# Changing a minibinder against MoaC

The target is cyclic pyranopterin monophosphate synthase MoaC from an Elusimicrobiota bacterium, an enzyme of molybdenum cofactor biosynthesis. The site is a largely hydrophobic helical surface beside a beta strand.

Target sequence: MIDISKKKITKRRAVAEGIIILTPQIINDIKNKKVPKGDVLSFAESAALLAVKNTPNVLPHCHPVKITKAKLNFEIKNDSIKVSCEVEGFDRTGFEMEALYGVAVSLLTIYDMCKVYKKEIKISQIYLKEKSK

Starting binder, 63 residues: GRVYIDKLTDKKLYIGIEVYDSDSIDEVREAVEEALEIVRENFKKNPDIEVNIETEIFLNDSQ

This is the structural model for those sequences.
Amino acid sequence: MIDISKKKITKRRAVAEGIIILTPQIINDIKNKKVPKGDVLSFAESAALLAVKNTPNVLPHCHPVKITKAKLNFEIKNDSIKVSCEVEGFDRTGFEMEALYGVAVSLLTIYDMCKVYKKEIKISQIYLKEKSK
Amino acid sequence: GRVYIDKLTDKKLYIGIEVYDSDSIDEVREAVEEALEIVRENFKKNPDIEVNIETEIFLNDSQ
Repeated sequence: MIDISKKKITKRRAVAEGIIILTPQIINDIKNKKVPKGDVLSFAESAALLAVKNTPNVLPHCHPVKITKAKLNFEIKNDSIKVSCEVEGFDRTGFEMEALYGVAVSLLTIYDMCKVYKKEIKISQIYLKEKSK
Repeated sequence: GRVYIDKLTDKKLYIGIEVYDSDSIDEVREAVEEALEIVRENFKKNPDIEVNIETEIFLNDSQ
């Protein structure tokens, strides 16, 4: 029924990371929840988790288990935030795209919520840090 | 913004995104999604390829 002829359903894990460059003042406002549109990191986490869950492919019931873990972590520095997104589950393919999408959406959320103040905001990098199966 | 491949080898896929001062958030999102689609296509060919996406901000947007 499922025919990825050489691939087994295995436990797979991927971690992506990304960095957004801000200013020390914006960082302070994020920490103190002074950004007018709301709690930046809470919105970024929620948006990223939704993006991970909506990244495809609950096709026919023949797929036993898909994503079982999605976790966002935010490391706040003086003028930047590093986001990591860990995705784990059971599938015939890895979760690299889900992890990358989770990071991308979180960074875009931070960007959108902070853009009203400054033009110095920059999504610096998005990259795949780890994968295993 | 404008998406380009900075490096493509058997082991690496590095993608750049030029972000212009005039870009709306939707235009930035579309560029990021385009970059991720390039990643998806290359993962089909080489699932172990190292991926990096970087953005660069340009203040002059007469593109």

The binder lays its helix against the target's helices and pairs its third strand with the target's strand around I126. All structures and outcomes here are computed rather than measured, with each change's effect inferred from a prediction of the interface. We compare each mutant with the reference, the best design so far.

1. In the binder's helix, I25 rests on target Y111 and D112, V28 grazes target L108 and Y111, and R29 lies against L108. Which way does affinity move with I25L, V28M and R29I? Sharply upward, in the prediction, and this mutant becomes the reference. L25 now meets target L108 and D112, M28 covers L108 and Y111, and I29 reaches Y101. Binder V32 and E33 also settle onto the target, while polar contacts from binder D23, D48 and N52 disappear. Better hydrophobic coverage probably outweighs those losses, though we cannot credit any single change.

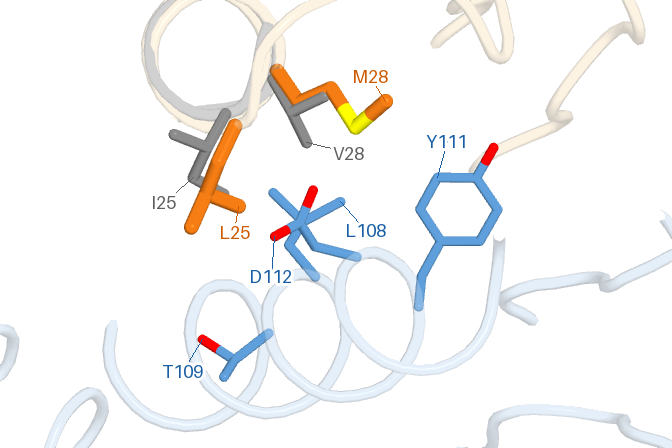
I25L and V28M near target L108, T109, Y111 and D112, with the old binder laid onto the new pose, old side chains gray, new ones orange and target residues blue. In every panel, a dashed line is a polar contact in that particular model; some don't hold up in repeat predictions, and the text doesn't count them.

2. Binder N52, in the third strand, brushes target Q125, I126 and Y127. Compared with the reference, does N52S improve binding? No, predicted binding is on a par, and we keep N52. Serine still skims target Q125 and I126. Elsewhere, backbone hydrogen bonds to target K115 appear and one to I123 is lost. The side chain at this position seems to contribute little.

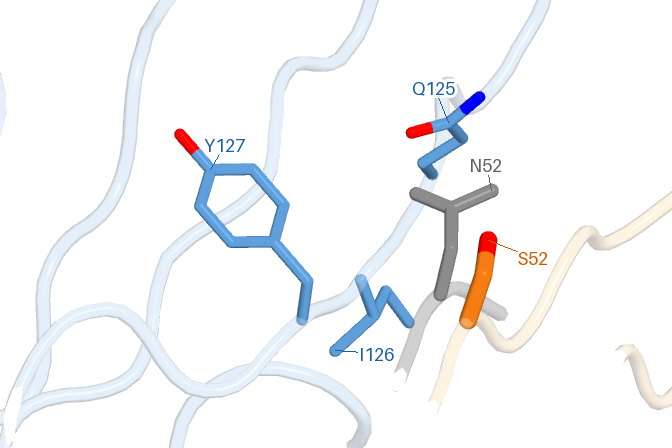
N52S beside target Q125, I126 and Y127.

3. Back in the helix, binder L36 sits among target L59, M97, L100 and Y101, while F43 lies on target E96, M97 and L128. Would we regret ordering L36F with F43Y? Probably, since predicted binding gets far worse, and the reference stands. F36 keeps leucine's neighbors, but Y43 retains only a glancing contact with target E96. An extra ring and a hydroxyl may disturb how the helix sits, although their effects cannot be separated.

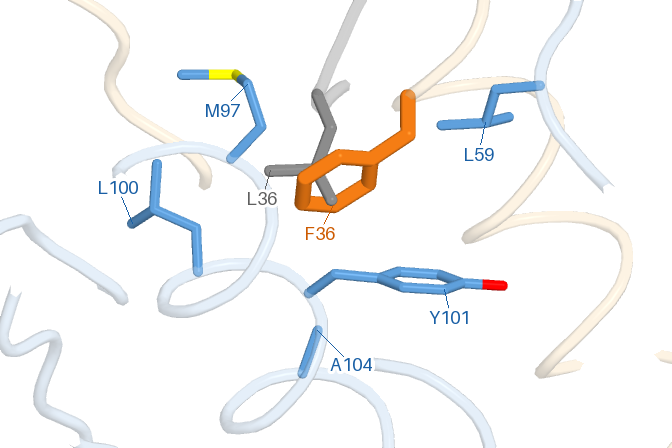
L36F among target L59, M97, L100, Y101 and A104.

4. Binder M28 covers target L108 and Y111, L36 occupies its hydrophobic patch, and R40 lies along target H61, C62 and M97. Should we worry about binding with M28Q, L36F and R40Q? Yes, it is predicted to worsen greatly, so none is kept. The binder cannot be placed reliably, leaving no new contacts to read. A polar amide at 28 and extra bulk at 36 are both plausible causes.

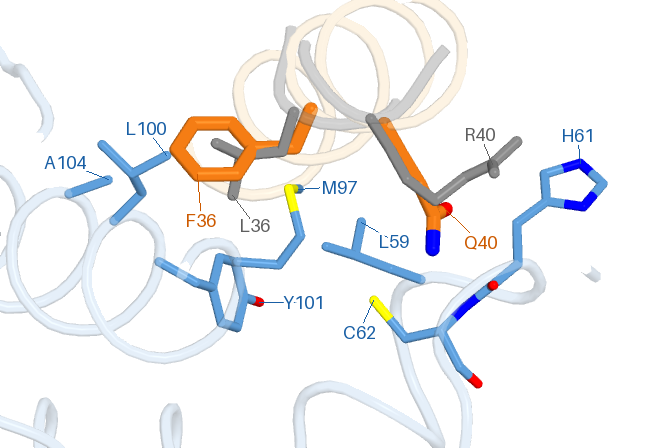
L36F and R40Q with target L59, H61, C62, M97, L100 and Y101.

5. Binder L36, R40 and F43 all touch target M97 from successive helical turns. In your opinion, do L36F, R40S and F43W push affinity up or down? Far down, by the prediction, and the reference stays. S40 makes only faint contact, yet F36 adds target A104 and W43 adds target L100. The contacts alone do not explain so large a drop. Perhaps the larger rings touch more while fitting less comfortably.

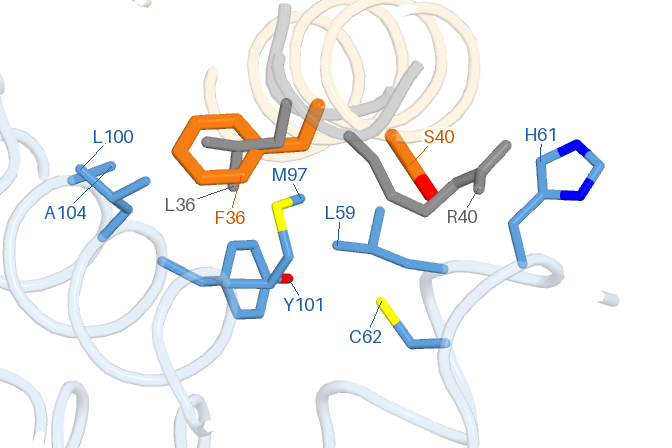
L36F and R40S with target L59, H61, M97, L100, Y101 and A104.

6. D23, in a binder loop, just reaches target K115. Would D23E count as an affinity-maturing change? No, predicted affinity stays flat, and D23 remains. Glutamate touches the lysine just as lightly. It keeps the negative charge, and its extra length apparently buys nothing at this edge of the site.

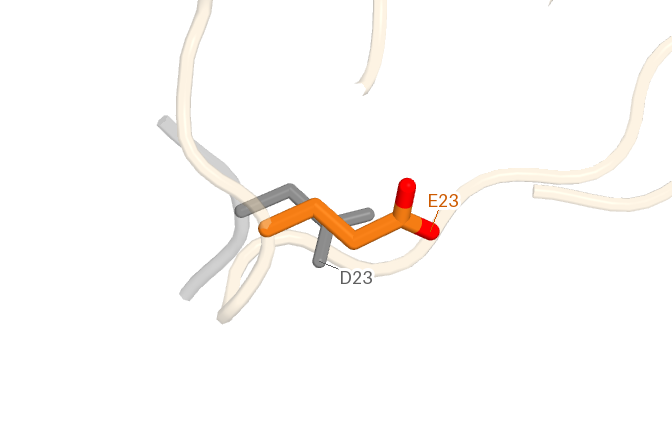
D23E, with no target residue near enough to draw.

7. Binder N60 sits in a loop near the end of the chain, without a lasting target contact. In which direction does affinity move with N60D? Upward, according to the prediction, and this mutant is our new reference. Aspartate makes no steady contact either, so the contacts do not explain the gain. Attraction to the target's lysines from a distance is possible, but that is a guess.

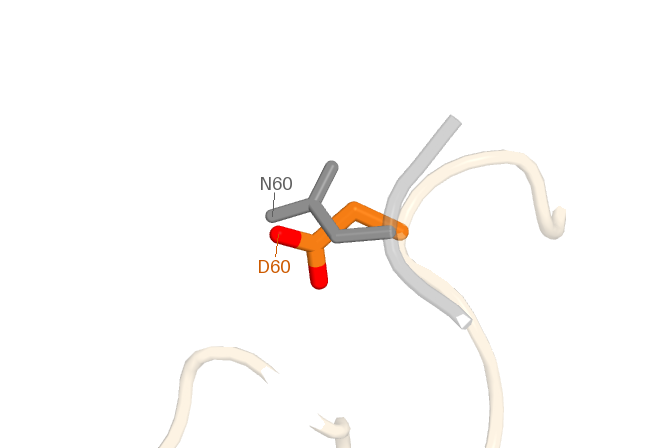
N60D, with no target residue close enough to show.

8. In the helix, binder E33 leans on target V58 and Y101 and hydrogen bonds to Y101, while R40 lies along target H61, C62 and M97. Does the mutant with E33Y and R40L bind better than the reference? No, predicted binding declines steeply, and we leave it behind. Both new residues keep the old partners, including the hydrogen bond. Those contacts offer no explanation, and this mutant alone cannot tell us which change is costly.

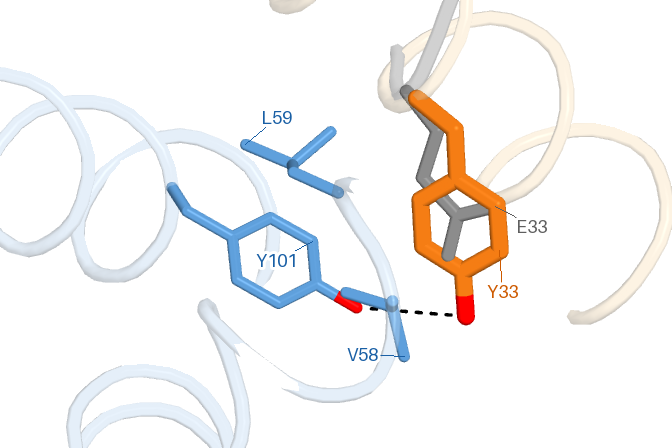
E33Y beside target V58, L59 and Y101.

9. In the binder's third strand, V51 brushes target I126, Y127 and L128, and I53 pairs its backbone with that of target I126. Are V51F and I53S changes we would regret ordering? Probably, as modelled binding is much worse, and neither is kept. No dependable bound arrangement emerges. Serine favors strands less than isoleucine does and removes hydrophobic bulk, while phenylalanine may crowd its neighbors. Either could unsettle the pairing.

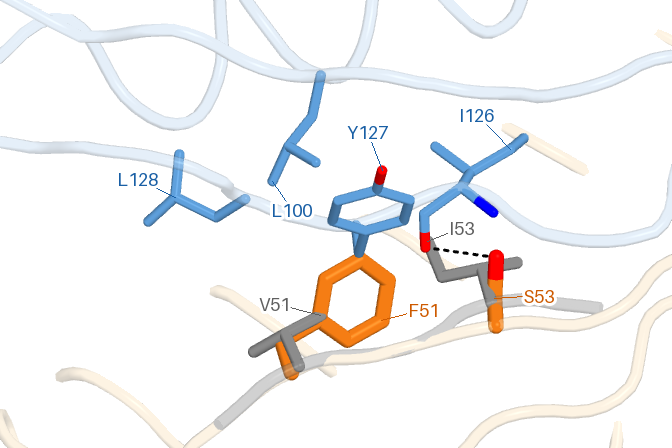
V51F and I53S near target L100, I126, Y127 and L128.

10. Return to binder R40, against target H61, C62 and M97. Should we fear for binding with R40L alone? No, it seems to leave predicted binding alone, and the reference is unchanged. Leucine touches the same residues, suggesting that arginine's charge is dispensable. This also points to E33Y as the trouble in mutant 8, alone or in combination, perhaps because its ring is too bulky.

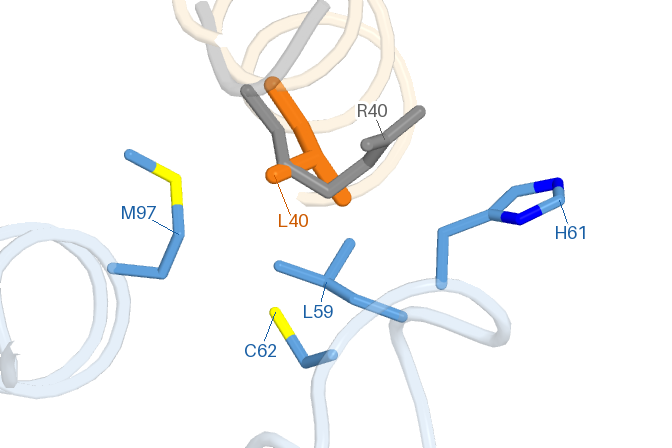
R40L beside target L59, H61, C62 and M97.

11. Binder P47, in the loop after the helix, makes a backbone hydrogen bond to target K131, and N52 rests on target Q125 in the current reference. Would you say P47A and N52G push affinity up or down? Down, by a large predicted margin, so we keep neither. The binder's placement becomes uncertain. Since serine is tolerated at 52, losing the amide is an unlikely cause. Removing proline and adding glycine may instead loosen the loop and strand too much.

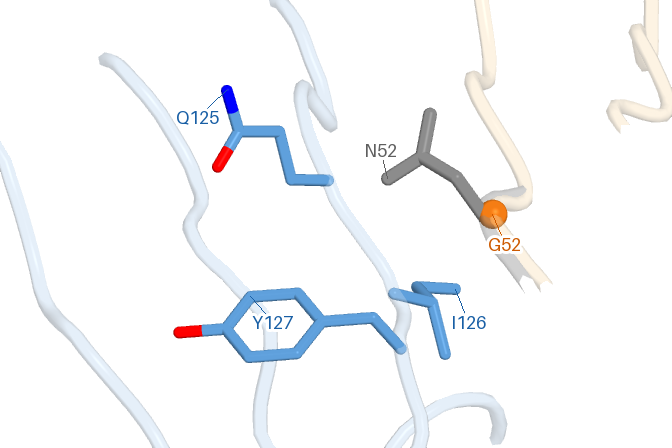
N52G beside target Q125, I126 and Y127.

12. Binder E33 touches target V58 and hydrogen bonds to Y101, and one turn along, E37 grazes target L59 and H61. Would E33M with E37R mature affinity? No, the pair erodes predicted affinity, and the reference holds. M33 still touches target Y101 but loses the hydrogen bond and V58, and R37 finds no steady partner. Binder L36 also loses target L59, and R40 loses target H61 and C62. This flank of the interface seems to loosen, through either change or both.

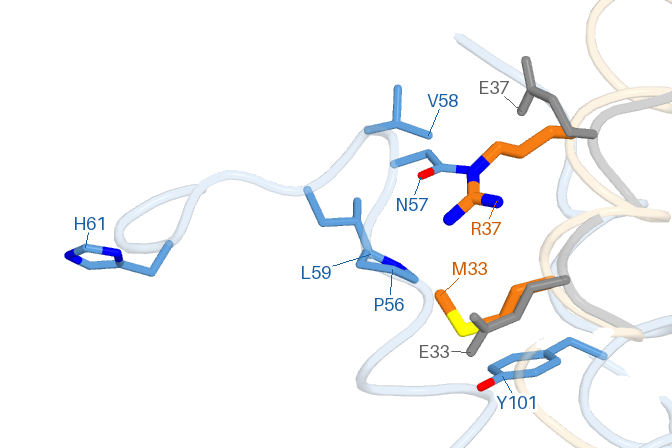
E33M and E37R near target P56, N57, V58, L59, H61 and Y101.

13. Take binder E33 again, on target V58 and Y101, together with N52, on target Q125. Can you tell whether E33Q with N52S improves on the reference? It does not, with predicted binding about equal, and we carry neither forward. Q33 preserves both contacts and the hydrogen bond, while S52 lightly touches the target strand. Position 33 appears to depend more on shape and hydrogen bonding than on charge.

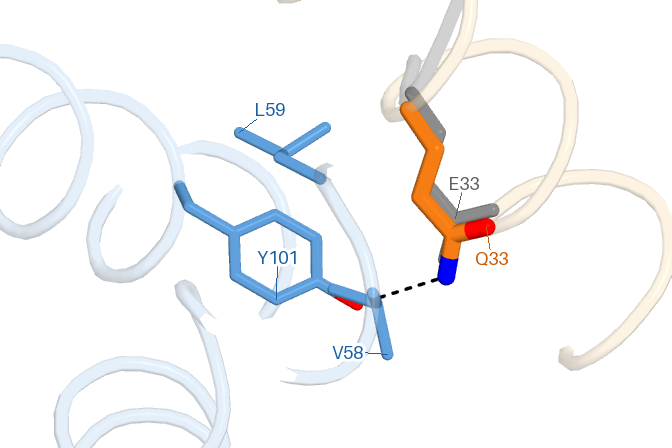
E33Q beside target V58, L59 and Y101.

14. Binder L25, early in the helix, sits on target L108 and D112. Binder R40 meets target H61, C62 and M97, and loop residue I49 has no steady target partner. Would we regret an order for L25P, R40A and I49L? Probably, because predicted binding falls a long way, and the reference stays. There is no trustworthy pose to inspect. Proline would remove leucine's packing and could distort the helix, but it is only one of three suspects.

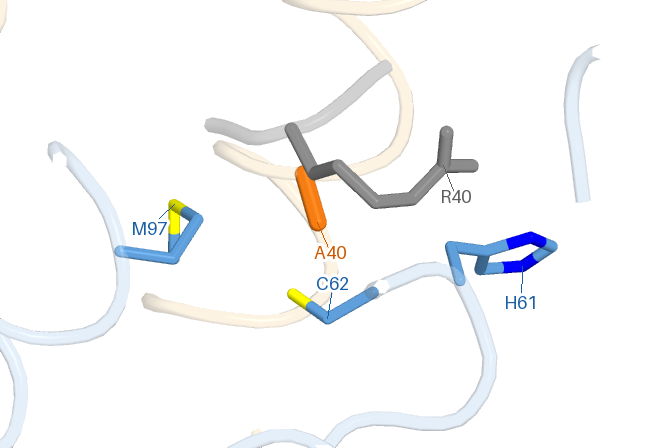
R40A beside target H61, C62 and M97.

15. Binder E54, in the third strand, skims target I123 and Q125, while L25 and R40 make the contacts just described. Should L25P, R40A and E54D worry us? Yes, binding is predicted to be far worse, and this mutant is set aside. Again the binder finds no reliable placement. Suspicion falls on the shared changes, and chemistry points toward proline, though these two mutants do not separate it from R40A.

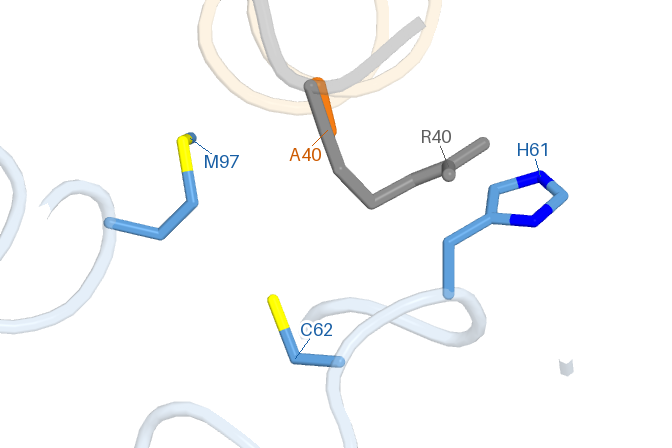
R40A in this mutant, with target H61, C62 and M97.

16. Binder T55, in the third strand, touches target I123 and pairs with its backbone, and R40 still lies along target H61, C62 and M97. What is your view: do R40A and T55I send affinity up or down? Strongly up, in the prediction, giving us a new reference. I55 keeps the backbone bond and nestles against target L108, I123 and I126, while A40 touches only M97. Binder E37 gains target P60, and F43 loses target L128. Replacing threonine's hydroxyl with hydrocarbon plausibly suits that hydrophobic patch, although neither change is tested alone. Alanine is evidently acceptable at 40, which strengthens the case against L25P.

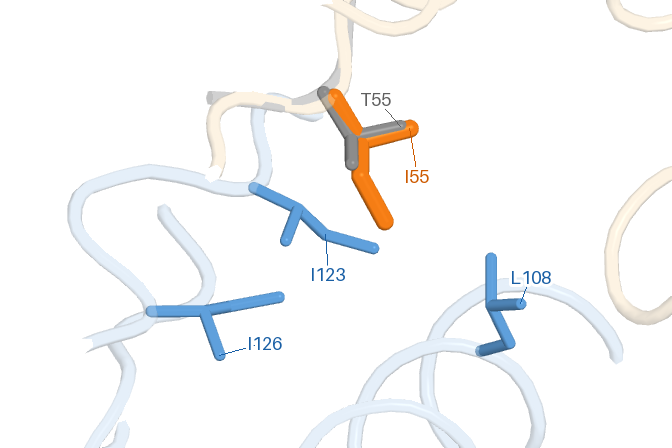
T55I among target L108, I123 and I126.

17. Binder E33 contacts target V58 and Y101, F43 now rests on target E96 and M97, and I53 pairs with target I126. Would you call E33D, F43Y and I53F affinity-maturing? No, computed affinity drops, and the reference remains. Yet D33 keeps its contacts, Y43 hydrogen bonds to target E96 and K131, and F53 adds packing against target L100 and I126. These gains do not account for the decline. Strain, or the cost of stripping water from polar groups, might outweigh them.

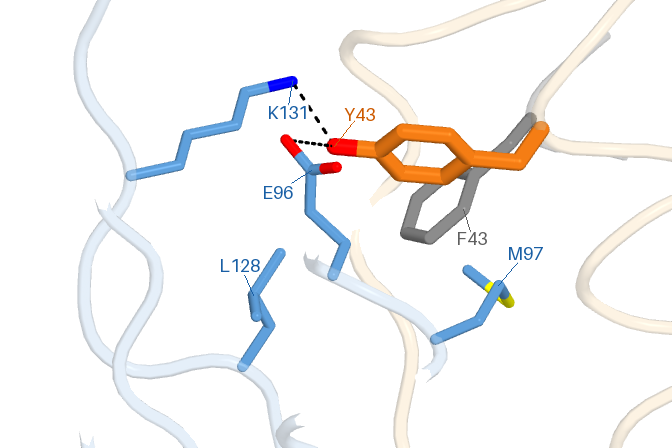
F43Y beside target E96, M97, L128 and K131.

18. Consider binder F43 by itself, against target E96 and M97. Where does affinity move with F43L? Nowhere much, as predicted binding stays put, and we retain F43. Leucine keeps target E96 and trades M97 for L128, while binder E37 loses target P60. A smaller hydrophobic side chain seems to serve about as well as the ring.

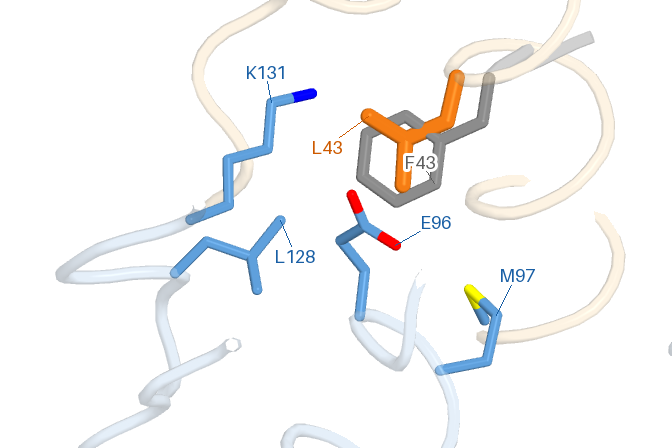
F43L beside target E96, M97, L128 and K131.

The best design overall is mutant 16, which carries I25L, V28M, R29I, R40A, T55I and N60D. It is predicted to bind far better than the starting binder, and its interface is modelled with confidence.

Final sequence: GRVYIDKLTDKKLYIGIEVYDSDSLDEMIEAVEEALEIVAENFKKNPDIEVNIEIEIFLDDSQ

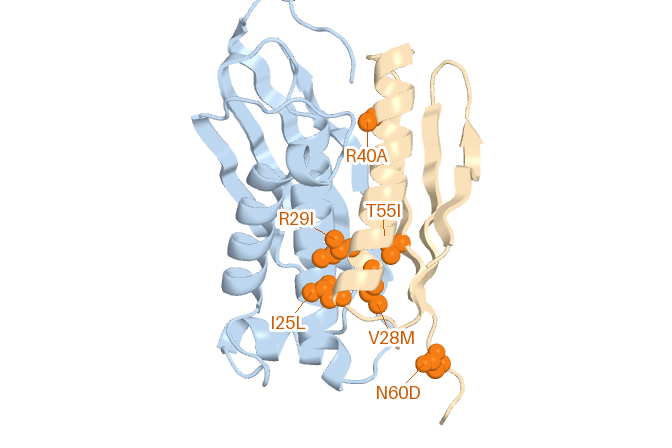
The whole final complex, with the target pale blue, the binder pale orange and side chains that differ from the start as orange spheres.

So what does this target want? The predictions favor a continuous hydrophobic face on the binder's helix. Binder L25 and M28 cover the area around target L108, I29 and V32 meet target Y101, and L36, V39 and F43 gather around target M97. At binder position 33, glutamate or glutamine suits target V58 and Y101. Position 40 accepts arginine, leucine or, alongside I55, alanine, and position 43 accepts phenylalanine or leucine.

Along the binder's strand, the predictions favor backbone pairing from I53 and I55 to target I126 and I123, with a hydrophobic side chain at 55 reaching target L108. They also favor aspartate at binder position 60, for reasons the contacts do not reveal.

They lean against proline at binder position 25, tyrosine at 33, phenylalanine at 36, rings larger than phenylalanine at 43, and changes likely to loosen the loop and strand from 47 to 53. Each of those warnings comes from mutants with several changes, so each is an inference. Several such mutants gain contacts while losing predicted affinity, which suggests choosing side chains for their fit before their size.